The target is a PilZ domain-containing protein from Betaproteobacteria.

Target sequence: MRERRRNHRFNLQGKVLLELGGQRFEFPAADISVSGVGVMLDVAVLGAKPSGAVGICTIESPDLACPVEAYVSVMRIRRVGHQHLVGLRFESISDEQLQVIQAYESLLRARSAKRAAGPVSST

Starting nanobody, numbered sequentially along the chain: QVQLVESGGGLVQAGGSLRLSCAASGSSISLYAIGWYRQAPGKQRELVAAISRNGLTYYADSVKGRFTLSRDNAKNTVYLQMNSLKPEDTAVYYCNVFGSDKYWGQGTQVTVSS

The predicted pose of the binder on its target:
Amino acid sequence: MRERRRNHRFNLQGKVLLELGGQRFEFPAADISVSGVGVMLDVAVLGAKPSGAVGICTIESPDLACPVEAYVSVMRIRRVGHQHLVGLRFESISDEQLQVIQAYESLLRARSAKRAAGPVSST
Amino acid sequence: QVQLVESGGGLVQAGGSLRLSCAASGSSISLYAIGWYRQAPGKQRELVAAISRNGLTYYADSVKGRFTLSRDNAKNTVYLQMNSLKPEDTAVYYCNVFGSDKYWGQGTQVTVSS
């Protein structure tokens, strides 16, 4: 399948509560898409085997209409300075919770269109 | 502290069905995400399916479309409905709090004959 939206990720303020490998973690969210959520962390915190295992996460953000729950697997780990950007791919997410993410994406697109058309936006 | 007991295993012909039960005591099962795991002889225990506190389900690729999880909070029980069983589903099945690596029960044996 060629035309997924170029792996587009949207910045997200919030936190990710992750249960993986018998442990519970809480990380700041970095970004989100319909296919996953990114977090910044020291990968040593996840222990010896972060990739491939299935966990469950809850994504909490003031920018989302409600918390998003999903089963996730660790997919990508990239070094960013002294930390790592870790991609958590959604292995199972309900249609309703996927719609929460899609609503956020639509809101950001609308803000981007308004900035291009005239009104000044500030955060 | 929740206690979980597995039941419902047995011997069944290929193509048959079984329903496994994970009965909770000591706490409400609604407070936990529950995972079903299986272990065949000589293999590592593997996650088969899971159900979250909010009812979100996960299924391993090998069982998608054949196994269905449900939760009955009034009976304090999680069920694993296993349809279209195959010999490779033969294993001891365990339920546990999802993500826990401790306090495994005795499990329930599922044997699928060809």
């Amino acid at each position: 399948m060629r035309e997924r939206r170029r792996n587009h990720r949207f910045n997200l303020q919030g936190k990710v509560l992750l249960e993986l490998g018998g442990q519970r973690f809480e990380f700041p969210a970095a970004d989100i898409s319909v296919s996953g959520v990114g977090v910044m962390l020291d990968v040593a915190v996840l222990g010896a085997k972060p990739s491939g295992a299935v966990g469950i996460c809850t994504i909490e953000s003031p920018d989302l209409a409600c918390p998003v729950e999903a089963y996730v697997s660790v997919m990508r780990i990239r070094r960013v300075g002294h930390q790592h950007l870790v991609g958590l791919r959604f292995e199972s997410i309900s249609d309703e919770q996927l719609q929460v993410i899609q609503a956020y994406e639509s809101l950001l697109r609308a803000r981007s269109a308004k900035r291009a058309a005239g009104p000044v936006s500030s955060t | 502290q929740v206690q979980l007991v597995e039941s419902g295993g047995g011997l069944v012909q290929a193509g048959g069905s079984l329903r496994l039960s994970c009965a909770a005591s000591g706490s409400s099962i609604s407070l936990y995400a529950i995972g079903w795991y299986r272990q065949a002889p000589g293999k590592q225990r593997e996650l088969v399916a899971a159900i979250s506190r909010n009812g979100l389900t996960y299924y391993a690729d090998s069982v998608k479309g054949r196994f269905t999880l449900s939760r009955d909070n009034a009976k304090n029980t999680v069920y694993l409905q296993m349809n279209s069983l195959k010999p490779e589903d033969t294993a001891v099945y365990y339920c546990n709090v999802f993500g826990s690596d401790k306090y495994w029960g005795q499990g329930t044996q599922v044997t699928v004959s060809s």

All structures and binding outcomes here come from computational prediction, not from measurement.

How does the mutation A50P, in the binder's CDR2, compare with the starting design?

Result: It ranks worse. The binder's A50 rests against Y71, on a strand of the target, and with proline the model cannot place the binder reliably. Proline restricts the backbone and has no amide hydrogen, so it may distort this stretch beside Y71.

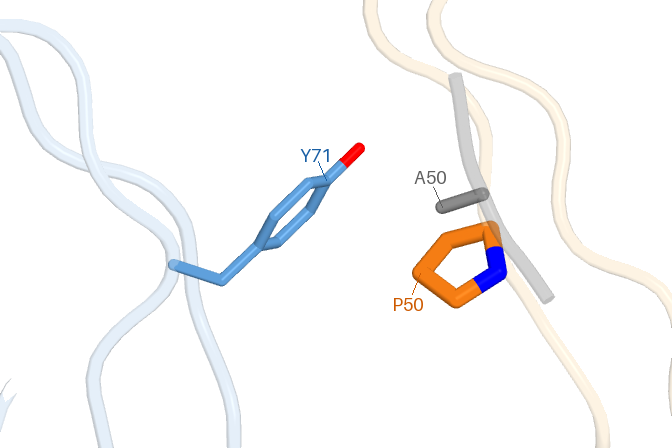
A50P beside target Y71, with the old side chain in gray, the new one in orange and the target in blue. Each close-up shows one of several predicted models, with close polar atoms joined by dashes; only those that persist from model to model count as bonds in the text.

What does F98G do in the binder's CDR3?

Result: Computed binding goes down sharply. The F98 ring lies across target V54, G55, I56 and Y71, a largely nonpolar patch, while the glycine mutant has no dependable pose. Removing the side chain probably leaves that patch uncovered and loosens the loop.

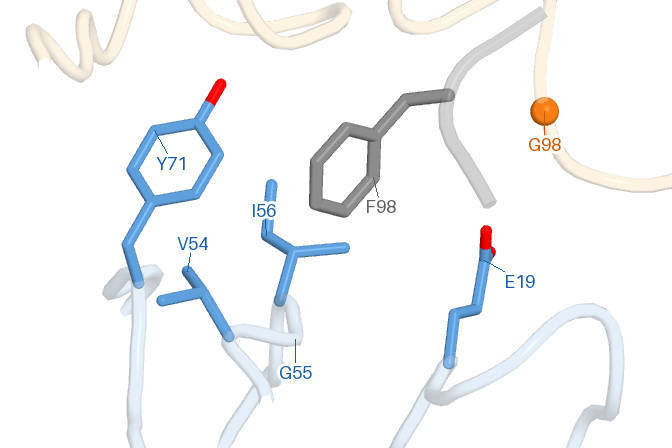
F98G laid onto the earlier design's pose, with target E19, V54, G55, I56 and Y71.

How does G99F, at the next CDR3 position, fare?

Result: This mutation is expected to hurt badly. The binder's G99 makes a backbone-to-backbone hydrogen bond with G22 in a target loop, and with phenylalanine the predicted arrangement becomes uncertain. Such a close approach may need glycine's small size or flexibility.

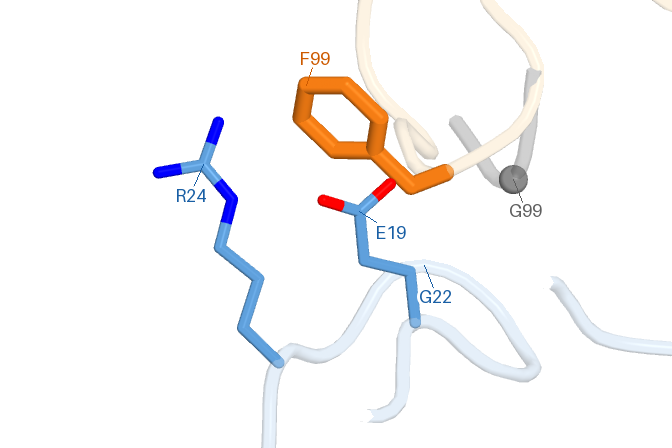
G99F with target E19, G22 and R24.

What happens with N54H in the binder's CDR2?

Result: The ranking is essentially unchanged, so the starting design remains the running best. Asparagine hydrogen-bonds to target E69, and histidine does too. Both can donate a hydrogen bond to a carboxylate, which likely makes them interchangeable here.

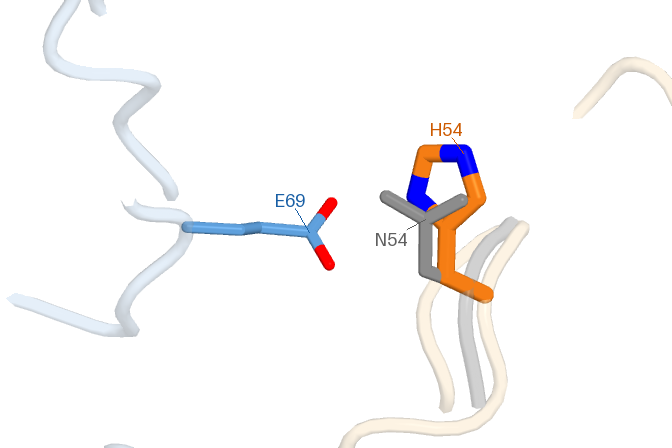
N54H with target E69.

What is the effect of L56K, further along CDR2?

Result: The mutant ranks far worse. The binder's L56 nestles against target E69, A70, Y71, I93 and S94, and its backbone hydrogen-bonds to Y71. With lysine, no convincing complex emerges. Although the acidic E69 is nearby, the site seems to prefer nonpolar contact to a positive charge.

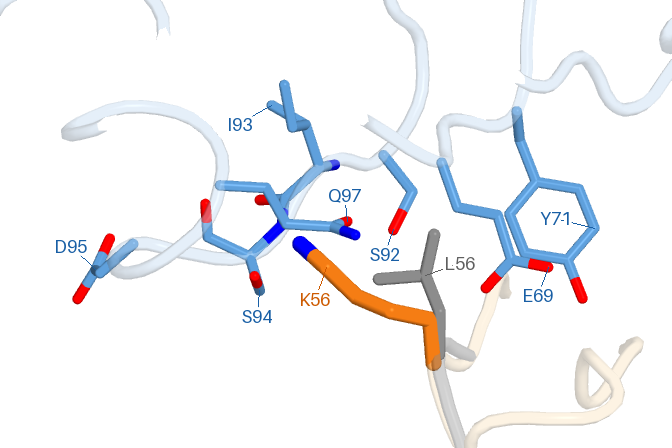
L56K laid onto the earlier design's pose, with target E69, Y71, S92, I93, S94, D95 and Q97.

How does L56Q compare with the running best?

Result: Computed binding again falls steeply. Glutamine is uncharged, yet it also leaves the binder without a reliable position, where leucine covered target A70, Y71 and their neighbors. Together, the two mutants suggest that a polar tip is unwelcome here, charged or not.

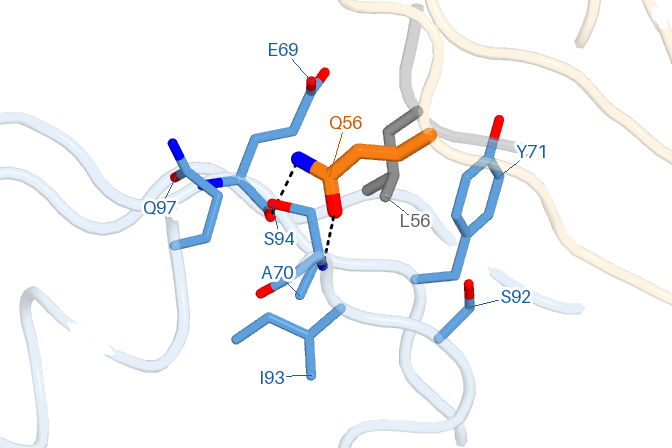
L56Q with target E69, A70, Y71, S92, I93, S94 and Q97.

What follows from S52G in the binder's CDR2?

Result: It is expected to hurt a great deal. S52 hydrogen-bonds to target E69 and also makes a backbone hydrogen bond with Y71, and neither can be confirmed in the mutant's uncertain pose. Glycine removes the hydroxyl and frees the backbone, and either could unsettle the loop.

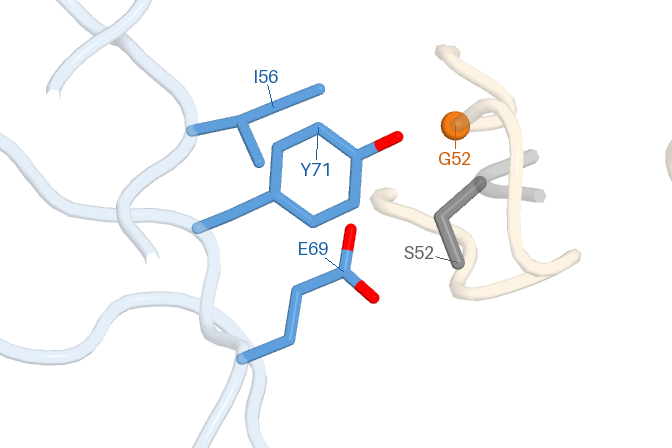
S52G with target I56, E69 and Y71.

What does L31N do in the binder's CDR1?

Result: It ranks better and is carried forward as the running best. Neither leucine nor asparagine holds a steady contact with the target in this comparison, so the contacts do not explain the gain. A polar residue may simply suit an exposed loop position.

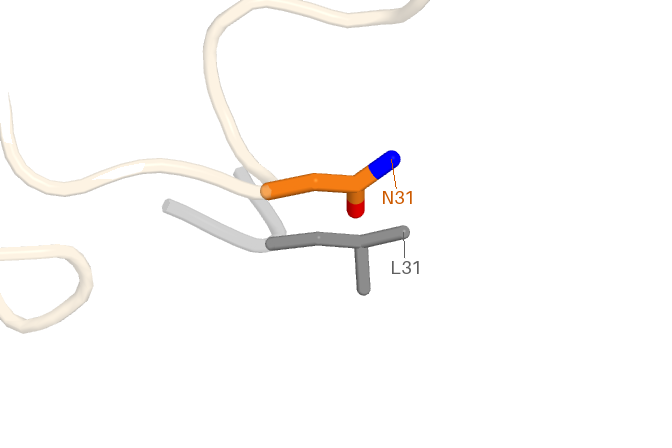
L31N, with no target residue close enough to be drawn.

With N31 in place, how does the CDR2 pair S52D/L56M fare?

Result: Computed binding drops heavily. Serine bonded to target E69 and Y71, and leucine lay against E69 to Y71, I93 and S94, but the double mutant has no trustworthy pose. Aspartate would bring a negative charge close to E69, a plausible source of repulsion, though this mutant cannot separate the two mutations.

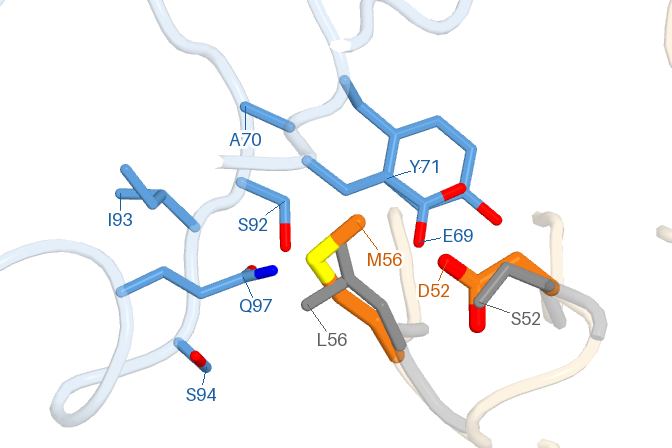
S52D/L56M with target E69, A70, Y71, S92, I93, S94 and Q97.

What is the effect of I51E in the binder's CDR2?

Result: The mutant ranks much worse. Isoleucine and glutamate both only graze target Y71, so the contacts do not account for the loss. This position usually points into a nanobody's own core, where a charge could disturb the support for CDR2.

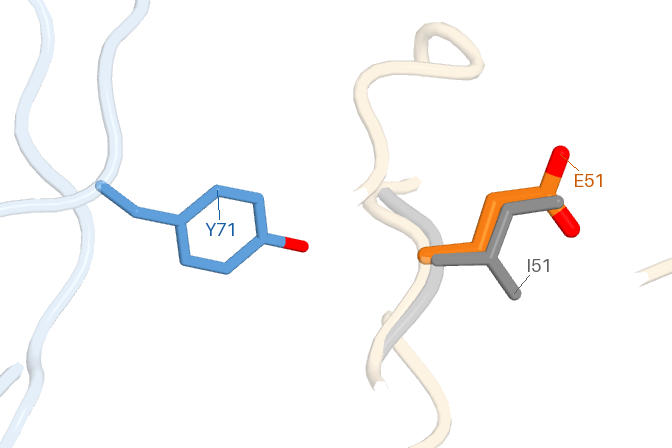
I51E with target Y71.

What happens when Y58I/F98Y changes the binder's CDR2 and CDR3 together?

Result: The pair is expected to hurt severely. In the running best, Y58 lies against target V54, Y71 and E91, and F98 against G55, I56 and Y71, whereas the mutant cannot be placed with confidence. Losing the broad ring at 58 could be responsible, as could adding a hydroxyl at the nonpolar patch under 98.

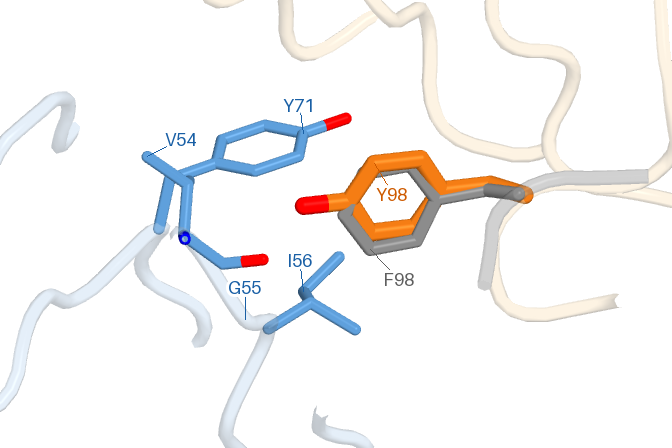
F98Y, from Y58I/F98Y, laid onto the earlier design's pose, with target V54, G55, I56 and Y71.

How does L56F/F98L, also spanning CDR2 and CDR3, compare?

Result: Computed binding goes up, and both mutations join N31 in the running best. The binder's F56 keeps the contacts with target E69, A70 and Y71, including the backbone hydrogen bond, but gives up I93 and S94. L98 still covers G55, I56 and Y71 and adds a backbone-to-backbone hydrogen bond with G21.

Elsewhere, the binder's V97 now meets target G21, and Y58 trades V54 for S92. The hydrogen bonds from binder S52 to target E69 and from binder T57 to target S92 are lost. Both new side chains remain nonpolar, and the smaller leucine may let CDR3 settle against the target loop, but neither mutation can be credited alone.

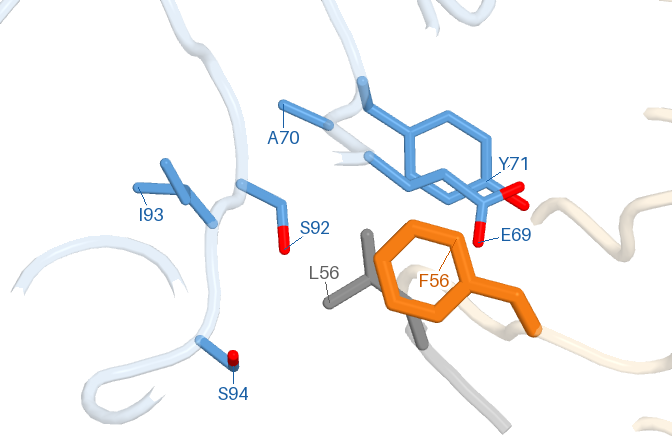
L56F, from L56F/F98L, with target E69, A70, Y71, S92, I93 and S94.

What does F56M then do in the binder's CDR2?

Result: It ranks better and becomes the running best. Methionine keeps the contacts with target E69 and Y71 and the backbone hydrogen bond to Y71, while letting go of A70. The binder's N54 also regains its hydrogen bond to E69. A flexible nonpolar chain may allow CDR2 to sit more comfortably than a rigid ring does. This also casts suspicion on the aspartate in S52D/L56M, although that mutant still had F98.

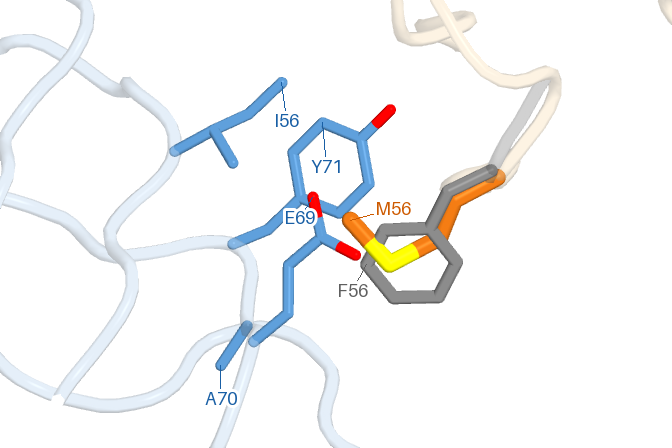
F56M with target I56, E69, A70 and Y71.

How does R53W, in the same binder loop, fare?

Result: Computed binding goes down by a wide margin. R53 forms a salt bridge with target E19 and lies against R24, despite their like charges. Tryptophan merely brushes E19 and E69, and a renewed contact between binder M56 and target A70 does not compensate. The lost salt bridge is the likeliest cause.

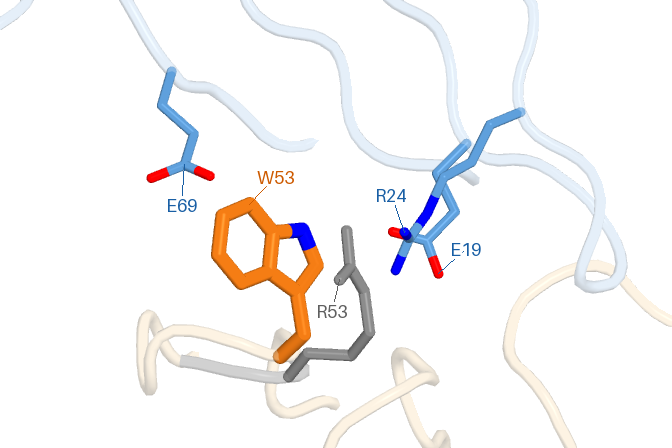
R53W with target E19, R24 and E69.

What is the effect of S52M in the binder's CDR2?

Result: The mutant ranks far worse. In the running best, S52 retains just its backbone hydrogen bond with target Y71, and with methionine the pose becomes unreliable. A long side chain may not fit so near the target strand. Since glycine also fared poorly, smallness alone does not seem to be enough.

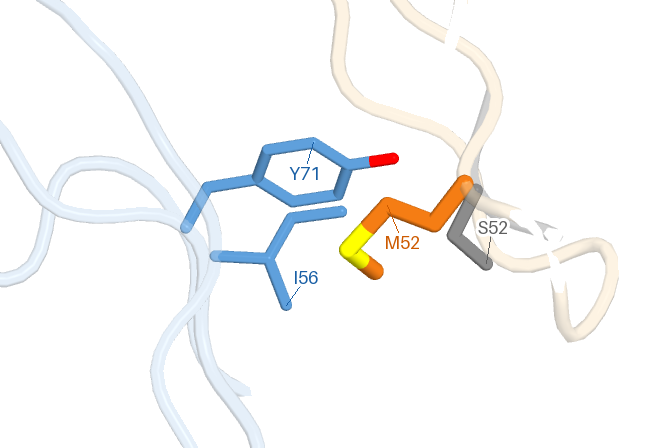
S52M laid onto the earlier design's pose, with target I56 and Y71.

What follows from Y32S/A33I in the binder's CDR1?

Result: The combination is expected to hurt greatly. Y32 only skims target E19 and G22, and A33 skims E19 and I56, yet the mutant has no well-defined placement. Such light contacts explain little. Serine may remove support for the loops, or isoleucine may crowd the interface.

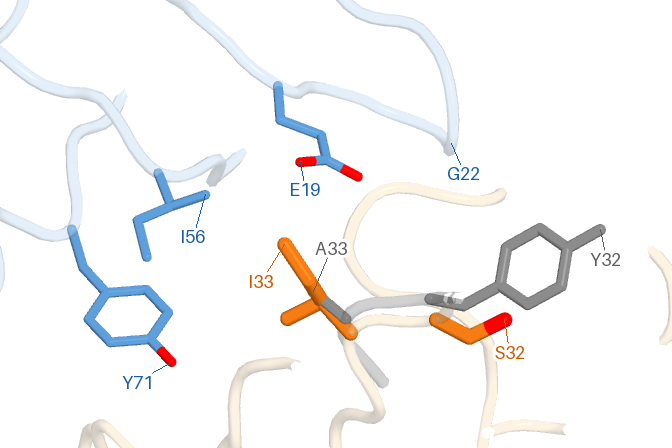
Y32S/A33I with target E19, G22, I56 and Y71.

How does I51S/L98H, in the binder's CDR2 and CDR3, compare?

Result: Computed binding falls a long way, and no dependable complex is predicted. I51 has only a glancing contact with target Y71, while L98 covers G55, I56 and Y71 and bonds to the G21 backbone. Both mutations make a nonpolar position more polar, so the cost could lie in the binder's core, at the interface or in both.

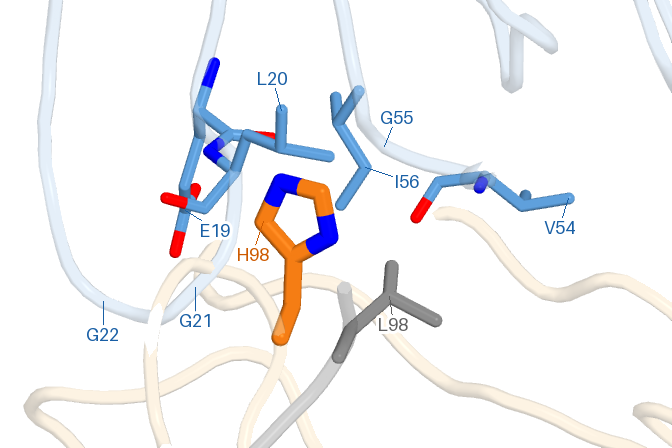
L98H, from I51S/L98H, laid onto the earlier design's pose, with target E19, L20, G21, G22, V54, G55 and I56.

What happens with I51L in the binder's CDR2?

Result: It ranks about level with the running best and is not carried forward. Leucine, like isoleucine, scarcely reaches target Y71, and a new backbone hydrogen bond between binder A50 and Y71 brings no clear benefit. Set beside the glutamate and serine mutants, this suggests that position 51 mainly needs nonpolar bulk.

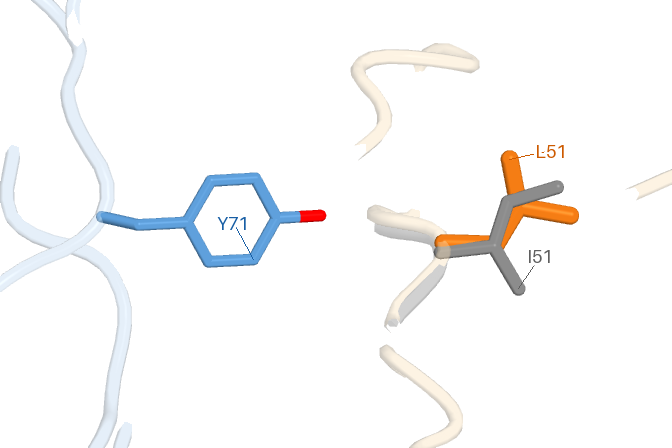
I51L with target Y71.

The best design overall is L31N/L56M/F98L. It ranks far better than the start, and its predicted interface is moderately confident.

Final sequence: QVQLVESGGGLVQAGGSLRLSCAASGSSISNYAIGWYRQAPGKQRELVAAISRNGMTYYADSVKGRFTLSRDNAKNTVYLQMNSLKPEDTAVYYCNVLGSDKYWGQGTQVTVSS

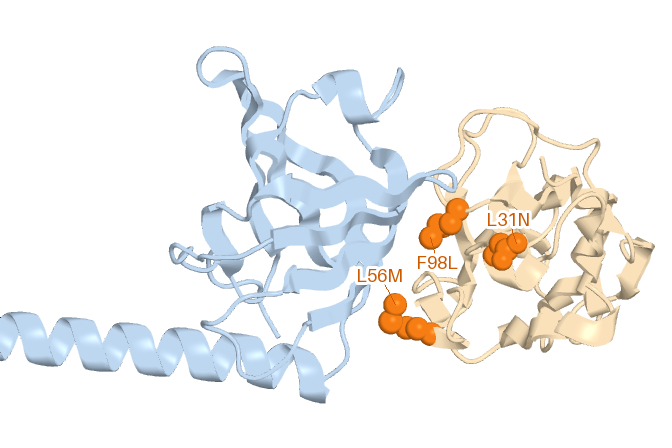
The final complex, with the target in pale blue, the binder in pale orange and the side chains that differ from the start as orange spheres.

The predictions favor a binder that surrounds target Y71, with A50, M56, Y58 and L98 against it and backbone hydrogen bonds from positions 52 and 56. Position 56 does best with a nonpolar side chain, methionine ranking above phenylalanine. Position 98 favors nonpolar bulk over target G55 and I56, and leucine there comes with a backbone bond to G21. The binder's L47 covers target V54, V97 meets G21, and Y58 extends to E91 and S92.

Among the polar contacts, the predictions favor arginine at binder position 53 for target E19, a donor such as asparagine or histidine at 54 for E69, and serine at 52. Asparagine is preferred to leucine at 31 and makes a backbone hydrogen bond to target R24 in the final model, though that bond was not evident when the gain appeared. Isoleucine or leucine suits position 51.

The predictions disfavor proline at 50, glutamate at 51, glycine or methionine at 52, tryptophan at 53, lysine or glutamine at 56, glycine at 98 and phenylalanine at 99. S52D/L56M, Y58I/F98Y, Y32S/A33I and I51S/L98H are disfavored as pairs, with the share of each mutation unresolved.